# Nanobody substitutions against a Xanthomonadaceae acyl carrier protein

Target, acyl carrier protein from Xanthomonadaceae: MDKEQVLAKLKEMLHERFSIDMSQLRGDTRRADIGIDSILMVDLMLDIETELDFTFDMMDMPSNPSLDEVSELILRNLNKSAT

Starting nanobody, numbered sequentially along the chain: DVQLVESGGGSVQAGGSLRLSCAASGKTFDIRAMGWFRQAPGKEREGVAAGSVSRPITYYADSVKGRFTVSLDNAENTVYLQMNSLKPEDTALYYCAARVRDSGGRSYLGGIIYWGQGTQVTVSS

All structures and binding outcomes here are computed predictions, not measurements.

## Arg55Lys, Ile57Leu, Ala97Val and Tyr108Leu

Would ordering these CDR2 and CDR3 substitutions give me a better binder than the parent, the best design so far?

Result: No, a worse binder is predicted, so the starting design remains the parent. Lys55 keeps the salt bridge to target Glu49 but leaves target Thr55. Leu57 trades target Glu49 for Phe56, and Val97 meets target Ile39 more fully. Leu108 cannot make the tyrosine's hydrogen bond to target Asp47, one possible cost among several.

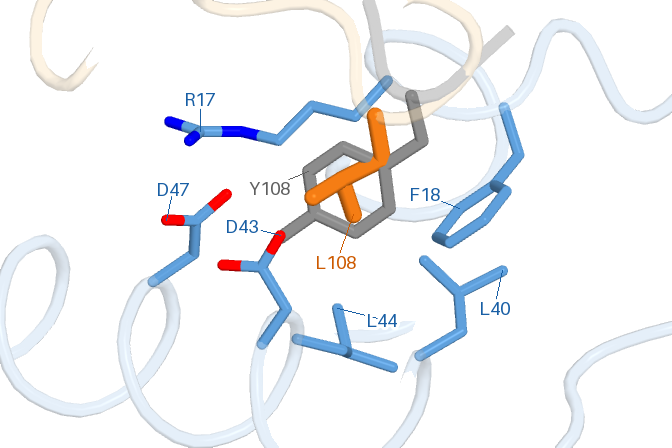
Tyr108Leu near target Arg17, Phe18 and Asp47, with the old side chain gray, the new one orange and target residues blue. Throughout, dashed lines are the polar contacts of just the one model drawn; the discussion ignores those that don't recur across predictions.

## Arg32His, Thr58Tyr, Tyr59Glu and Arg106Tyr

If you tried these substitutions across all three CDRs, what would you anticipate for binding?

Result: A large predicted decline, with no reliable placement of the binder. In the parent, Arg32 forms salt bridges with target Asp43 and Asp47, while Tyr59 rests against target Ser38 and Ser63. Losing that charge pairing and that ring may both matter.

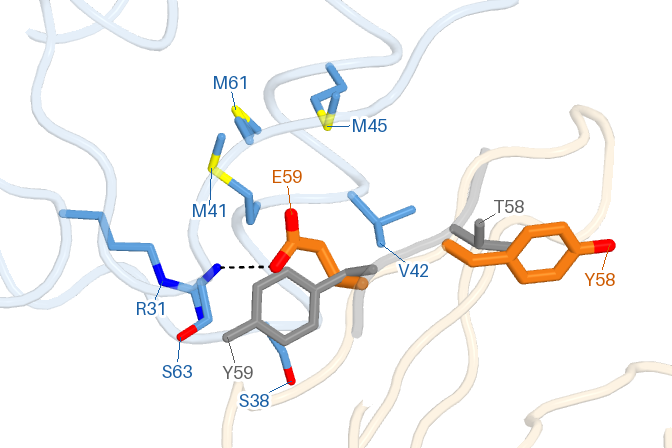
Tyr59Glu and Thr58Tyr near target Ser38, Val42 and Ser63.

## Ser52Trp and Ser54Val

How does this CDR2 pair affect recognition of the target?

Result: Predicted recognition suffers badly, and the model finds no convincing complex. Both parent serines graze target Leu46, and Ser52 also brushes target Val42. There may be too little room beside this helix for larger side chains.

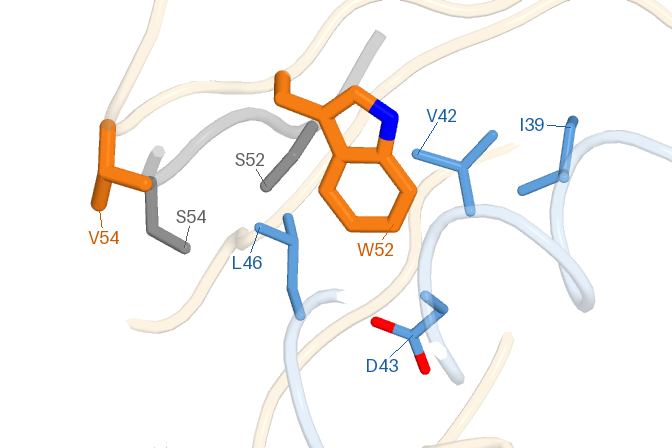
Ser52Trp and Ser54Val near target Val42 and Leu46.

## Arg55Asn, Arg106Asn, Ser107Arg and Tyr108His

Would ordering these CDR2 and CDR3 substitutions give me a better binder?

Result: No, a worse one is expected. Asn55 hydrogen-bonds to target Glu49, but residues 106 and 107 find no lasting partner. His108 only skims target Arg17, whereas the tyrosine also reached Phe18, Leu40, Leu44 and Asp47. The detachment of this CDR3 stretch plausibly outweighs relief of the repulsion between binder Arg106 and target Arg17.

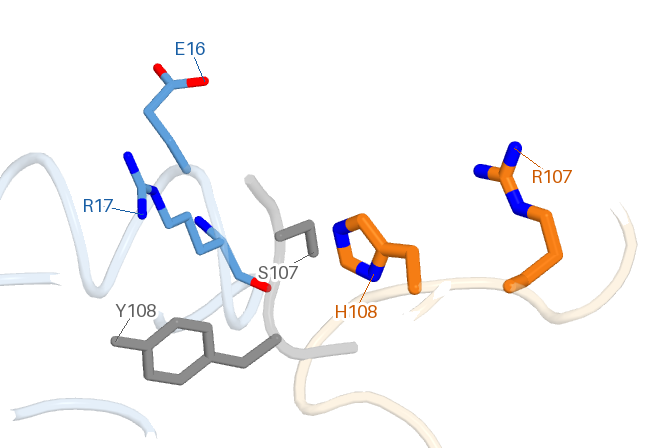
Tyr108His and Ser107Arg near target Glu16 and Arg17, with the old binder overlaid on the new pose.

## Arg55Ser, Ser107Thr, Ile112Thr and Ile113Thr

What would you anticipate from a serine in CDR2 together with these CDR3 threonines?

Result: A predicted improvement, and this variant becomes the parent. Ser55 replaces the salt bridge to target Glu49 with a hydrogen bond. Binder Arg32 and Ser52 now lie against target Leu46, and binder Pro56 against target Thr55. The shorter side chain may let CDR2 settle closer. The threonines hardly engage the target, though their contribution cannot be separated out.

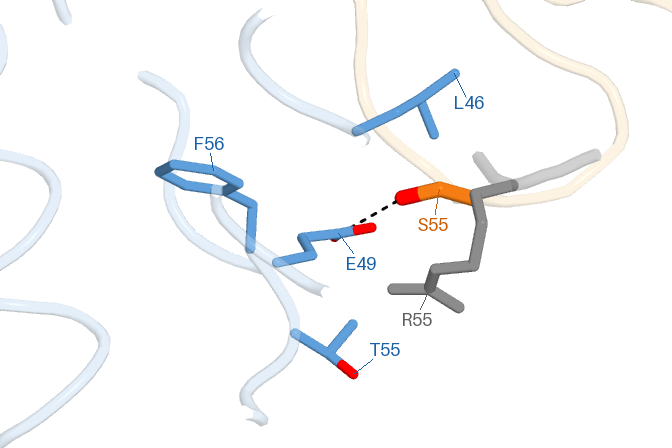
Arg55Ser near target Leu46, Glu49 and Thr55.

## Gly51Arg, Ser54Leu, Tyr108Phe and Thr113Lys

What do these CDR2 and CDR3 substitutions do to recognition?

Result: Recognition suffers greatly in the prediction. Arg51, Leu54 and Lys113 lose the light contacts their predecessors made. Phe108 moves to target Leu40 and Asp43, giving up hydrogen bonds to Arg17 and Asp47. Binder Ala33, Ser52 and Pro56 also lose contacts, suggesting a broadly disturbed fit.

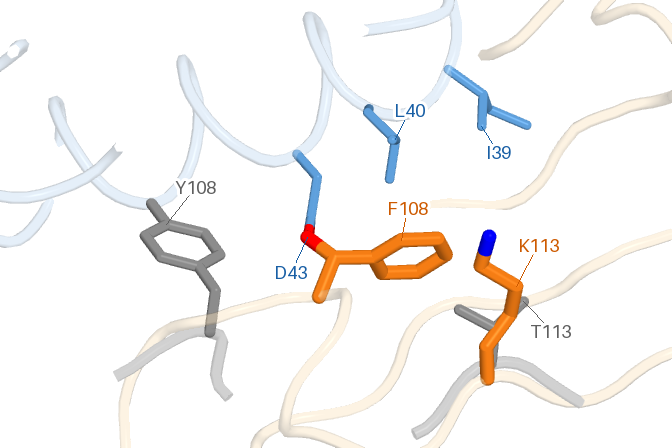
Tyr108Phe and Thr113Lys near target Ile39, Leu40 and Asp43, with the old binder overlaid on the new pose.

## Arg32Tyr, Met34Trp, Ser55His and Tyr108Leu

Would ordering this set, which spans all three CDRs, give me a better binder?

Result: No, a much worse binder is predicted. Tyr32 hydrogen-bonds to target Asp43 but cannot replace the arginine's salt bridges, and binder Arg101 loses its own bridge to Asp43. Leu108 drops the hydrogen bonds to target Arg17 and Asp47. His55 still bonds to target Glu49, while Trp34 stays peripheral. Weaker pairing with the aspartates is a likely contributor.

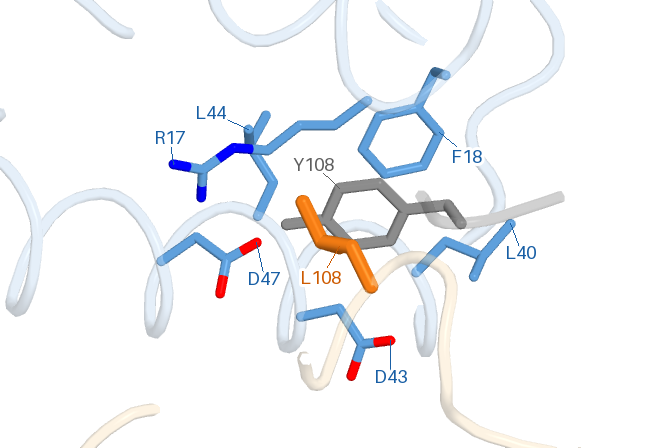
Tyr108Leu near target Arg17, Phe18, Asp43 and Asp47.

## Ser55Ile and Pro56Ile

If you tried these adjacent isoleucines in CDR2, what would you anticipate?

Result: A decline in predicted binding. Ile55 has no hydroxyl to offer target Glu49 and finds no other stable contact. Ile56 touches target Phe56, where the proline touched target Thr55. The missing hydrogen bond or the loss of proline's rigidity could be responsible.

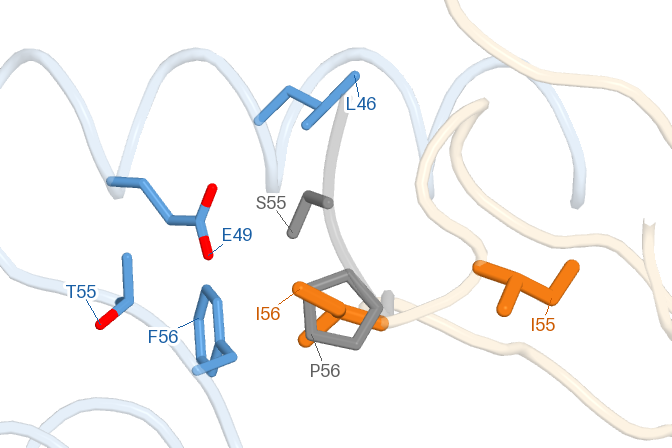
Pro56Ile and Ser55Ile near target Glu49, Thr55 and Phe56.

## Ala97Arg and Thr107Asp

How does adding these two charges to CDR3 affect recognition?

Result: Modelled recognition suffers. Arg97 forms a salt bridge with target Asp37, where alanine only brushed target Ile39. Asp107, like the threonine, scarcely reaches target Arg17. These contacts do not explain the decline, and a new salt bridge evidently does not guarantee a better prediction.

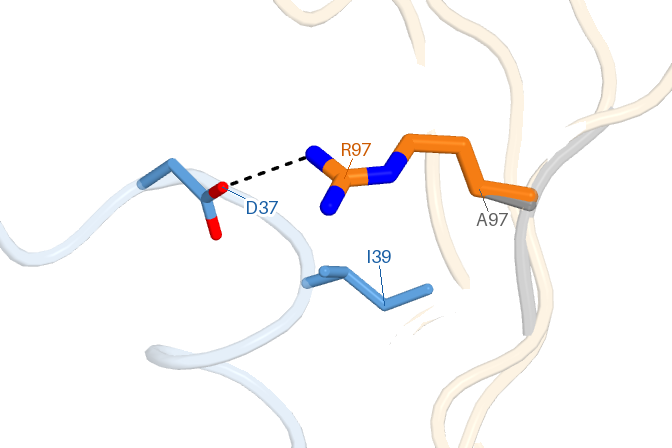
Ala97Arg near target Asp37 and Ile39.

## Ser52Arg, Arg99Tyr and Tyr108Trp

Would ordering these bulky CDR2 and CDR3 residues give me a better binder?

Result: No, the prediction is for a worse binder. Tyr99 still covers target Ile39 and Leu40 but forfeits the salt bridge to Asp43. Trp108 reaches target Met13 while leaving Phe18. Arg52 stays against target Leu46, but nearby binder Ser55 and Pro56 lose their contacts. Lost charge pairing and crowding in CDR2 are both plausible causes.

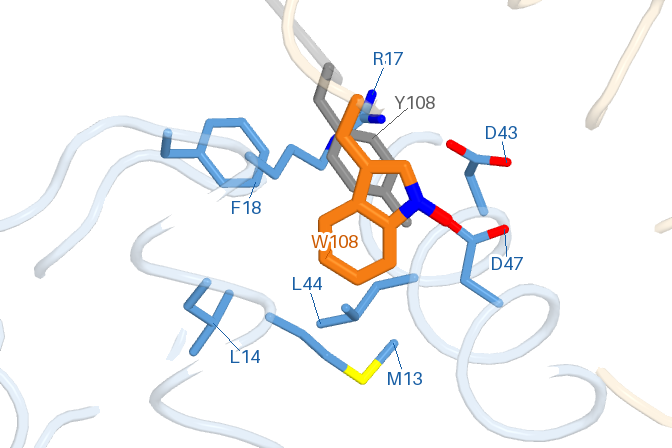
Tyr108Trp near target Met13, Arg17, Leu44 and Asp47.

## Tyr59Phe, Tyr108Ala and Leu109Ala

What would you anticipate from trimming these CDR2 and CDR3 side chains?

Result: An improvement in computed binding, making this the new parent. Phe59 gives up a hydrogen bond to target Arg31 but stays against Ser38 and Ser63. Ala108 touches target Asp43 and Leu44 and hydrogen-bonds to Asp47 through its backbone. Ala109 nestles against target Arg17 and Phe18, which leucine only grazed. Smaller residues may seat CDR3 more snugly, offsetting the salt bridges that binder Arg32 loses here.

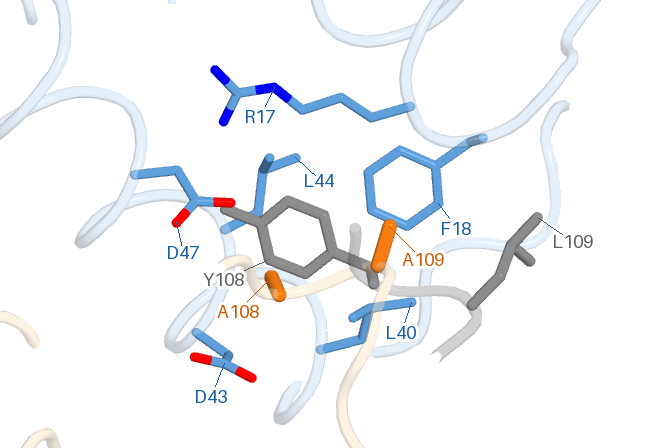
Tyr108Ala and Leu109Ala near target Arg17, Phe18, Asp43 and Asp47, with the old binder overlaid on the new pose.

## Ile57Lys, Arg99Tyr and Ala109Asp

What effect do these CDR2 and CDR3 substitutions have on recognition?

Result: Predicted recognition suffers severely. Lys57 gains a salt bridge to target Glu49 but abandons Val42, Met45 and Leu46, a nonpolar surface suited to isoleucine. Tyr99 again lacks the salt bridge to target Asp43, and Asp109 loses target Phe18. Binder Arg32 recovers its salt bridges, apparently too little compensation.

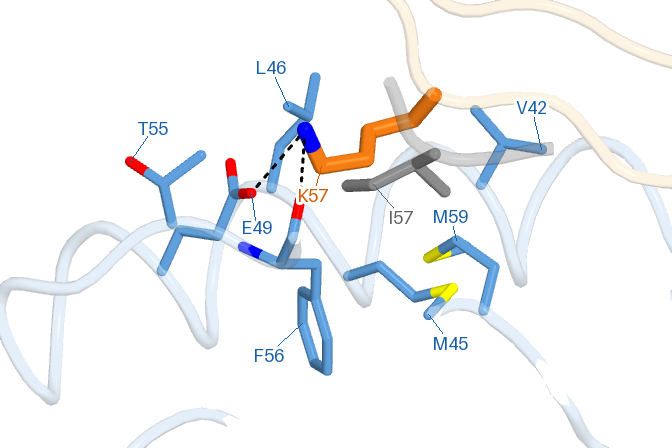
Ile57Lys near target Val42, Met45, Leu46 and Glu49.

## Ala33Gly, Ser54Ala and Phe59Tyr

Would ordering these CDR1 and CDR2 substitutions give me a better binder?

Result: No, a far worse binder is expected. Gly33 lacks the methyl group that met target Val42, and binder Ala108 comes away from target Asp43 and Leu44. Ala54 changes little, and Tyr59 restores the hydrogen bond to target Arg31. Glycine may loosen CDR1, but the contacts only partly explain so large a drop.

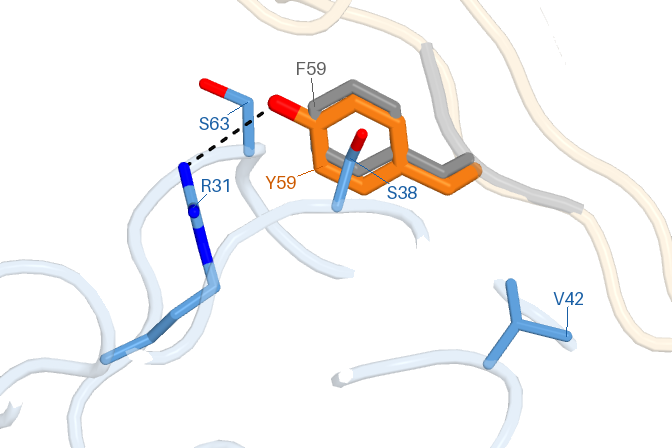
Phe59Tyr near target Arg31, Ser38 and Ser63.

## Arg101Gly and Arg106Phe

If you replaced both these CDR3 arginines, what would you anticipate?

Result: A steep predicted decline. Gly101 loses the salt bridges to target Asp43 and Asp47, while the previously peripheral position 106 puts its new ring against target Ile39 and Asp43. The binder docks differently, losing contacts from its Ala33, Phe37 and Ala50. A more flexible loop or the intruding ring could drive that rearrangement.

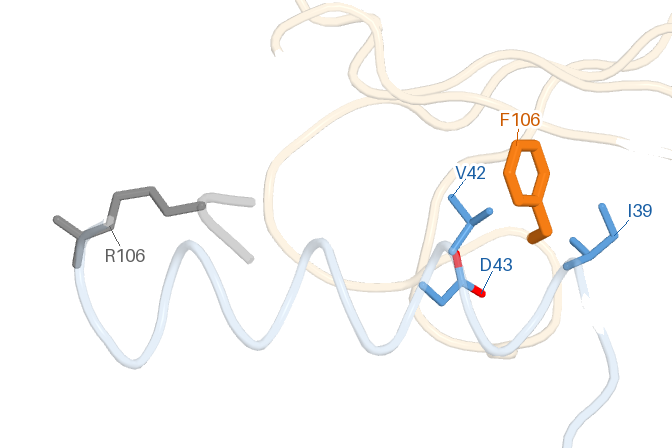
Arg106Phe near target Ile39, Val42 and Asp43, with the old binder overlaid on the new pose.

## Pro56His and Arg101Asn

How does this pair, in CDR2 and CDR3, affect recognition?

Result: Recognition looks essentially the same in the model, and the parent is kept. His56, like the proline, only skirts target Phe56, Asp57 and Met59. Asn101 gives up the arginine's salt bridges, but binder Arg32 takes over at target Asp43. The two arginines may be alternative partners for this acidic patch.

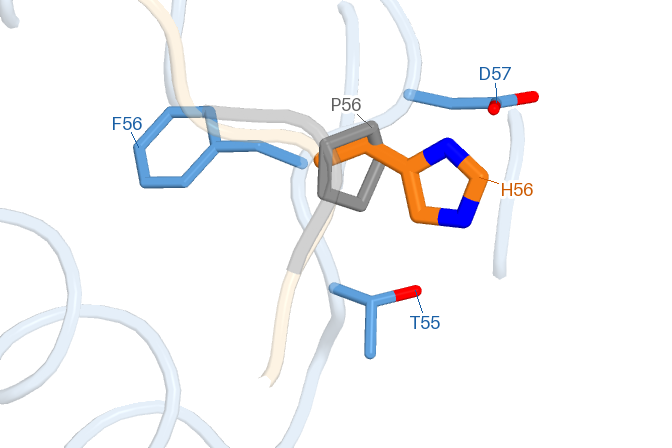
Pro56His near target Thr55, Phe56 and Asp57.

## Ser52Ala and Arg101Leu

Would ordering these CDR2 and CDR3 substitutions give me a better binder?

Result: Yes, a better binder is predicted, and it becomes the parent. Ala52 keeps the contact with target Leu46, a nonpolar neighbour that suits a methyl group. Leu101 makes no persistent contact, and binder Arg32 again pairs with target Asp43. Since a similar handover accompanied no gain with Asn101, alanine may be helping, although neither substitution is tested alone.

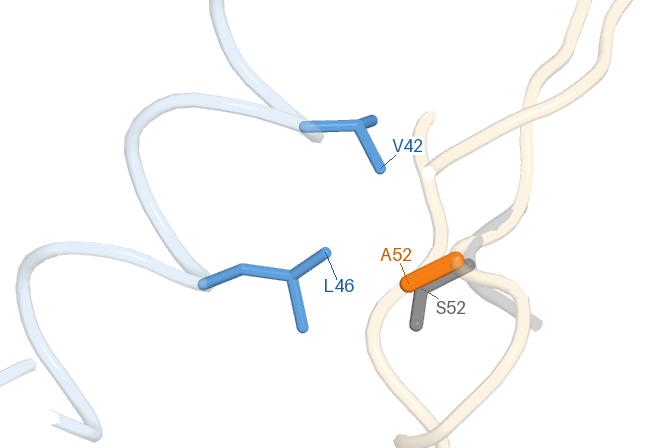
Ser52Ala near target Val42 and Leu46.

## Arg32Ser, Ala52Tyr, Ile57Asp and Ala98Lys

What would you anticipate from these substitutions across the three CDRs?

Result: A large decline in the prediction, with no dependable binding position. Ser32 removes the positive charge facing target Asp43 and Asp47. Tyr52 adds bulk at the parent's contact with target Leu46, and Lys98 adds charge near target Ile39. Asp57 puts an acid where isoleucine met nonpolar target residues and Glu49. Any of these could contribute.

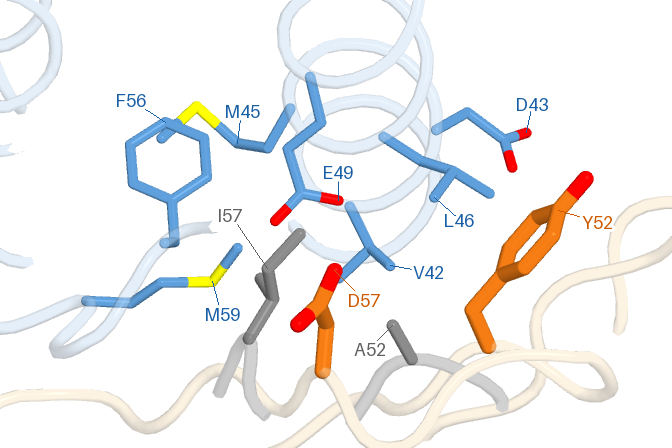
Ile57Asp and Ala52Tyr near target Val42, Met45, Leu46 and Glu49.

## Ser55Arg, Phe59Tyr, Ala108Ser and Ala109Lys

What happens to recognition with these CDR2 and CDR3 substitutions?

Result: Computed recognition suffers heavily, despite extra polar contacts. Arg55 forms a salt bridge with target Glu49, while Tyr59 and Ser108 add hydrogen bonds to target Arg31 and Asp47, respectively. However, binder Ile57 loses target Val42, and Lys109 leaves target Phe18 while staying beside the like-charged Arg17. Close nonpolar fit may matter more than the added bonds.

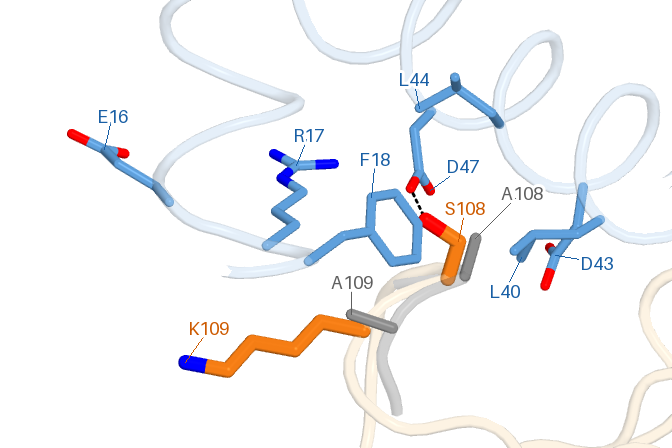
Ala108Ser and Ala109Lys near target Arg17, Phe18 and Asp47.

## Met34Lys, Phe59His and Ala108Trp

Would ordering these substitutions, one in each CDR, give me a better binder?

Result: No, a far worse binder is predicted. His59 adds hydrogen bonds to target Ser38 and Ser63, and Trp108 spreads over target Met13, Arg17, Phe18 and Leu44. Meanwhile, binder Ala109 loses target Phe18, and Arg32 fits less closely against target Asp43. Lys34 hardly meets the target, but this position usually faces the nanobody core, where a charge could be disruptive.

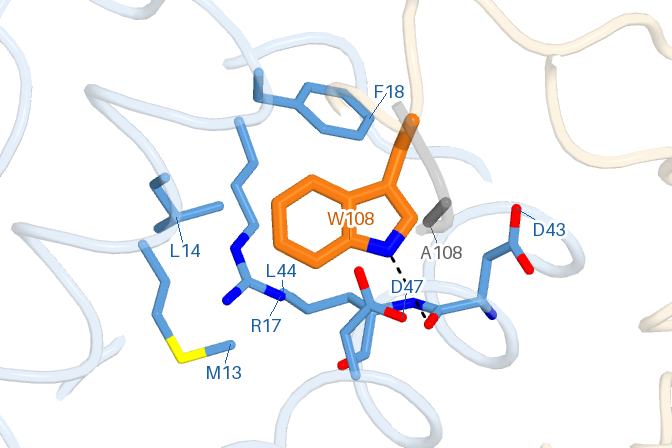
Ala108Trp near target Met13, Arg17, Phe18 and Leu44.

## The best design and what the target wants

The best design is the Ser52Ala and Arg101Leu variant, which also inherits Arg55Ser, Tyr59Phe, Ser107Thr, Tyr108Ala, Leu109Ala, Ile112Thr and Ile113Thr. It is predicted to bind far better than the starting nanobody, with a confidently modelled interface.

Its sequence is: DVQLVESGGGSVQAGGSLRLSCAASGKTFDIRAMGWFRQAPGKEREGVAAGAVSSPITFYADSVKGRFTVSLDNAENTVYLQMNSLKPEDTALYYCAARVLDSGGRTAAGGTTYWGQGTQVTVSS

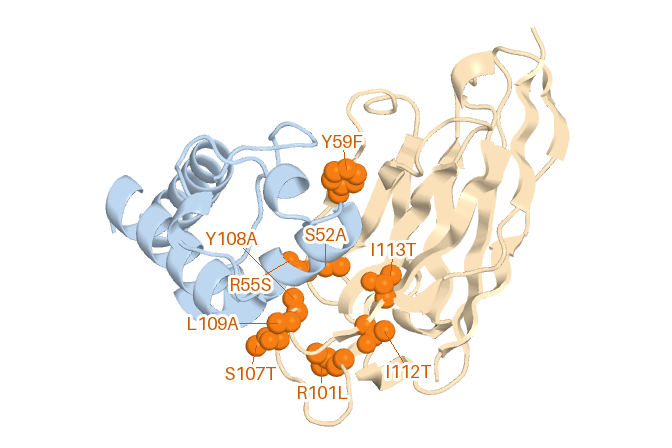
The final complex, with the target pale blue, the binder pale orange and side chains that differ from the start as orange spheres.

Because substitutions always come in groups, preferences at single positions are inferences. The predictions favor positive charge at binder Arg32, facing target Asp43 and Asp47, and at Arg99, facing Asp43. Arg101 appears dispensable.

They also favor nonpolar cover for the target helix running from Ile39 to Leu46. Binder Ile57 makes the broadest contact, extending to target Phe56 and Met59, with support from binder Ala33, Phe37, Ala50 and Ala52. At the edge, binder Phe59 lies against target Ser38 and Ser63, while framework Asp62 and Lys65 hydrogen-bond to target Ser63 and the Met61 backbone, respectively.

Small side chains are favored where the loops approach closely: binder Ser55 to hydrogen-bond with target Glu49, Ala108 beside target Asp43 and Asp47, and Ala109 against target Arg17 and Phe18.

The predictions argue against bulk at binder positions 52 and 54, charge at 57 or 109, removing Arg32 or Arg99, and adding polar bonds at the expense of a close nonpolar fit.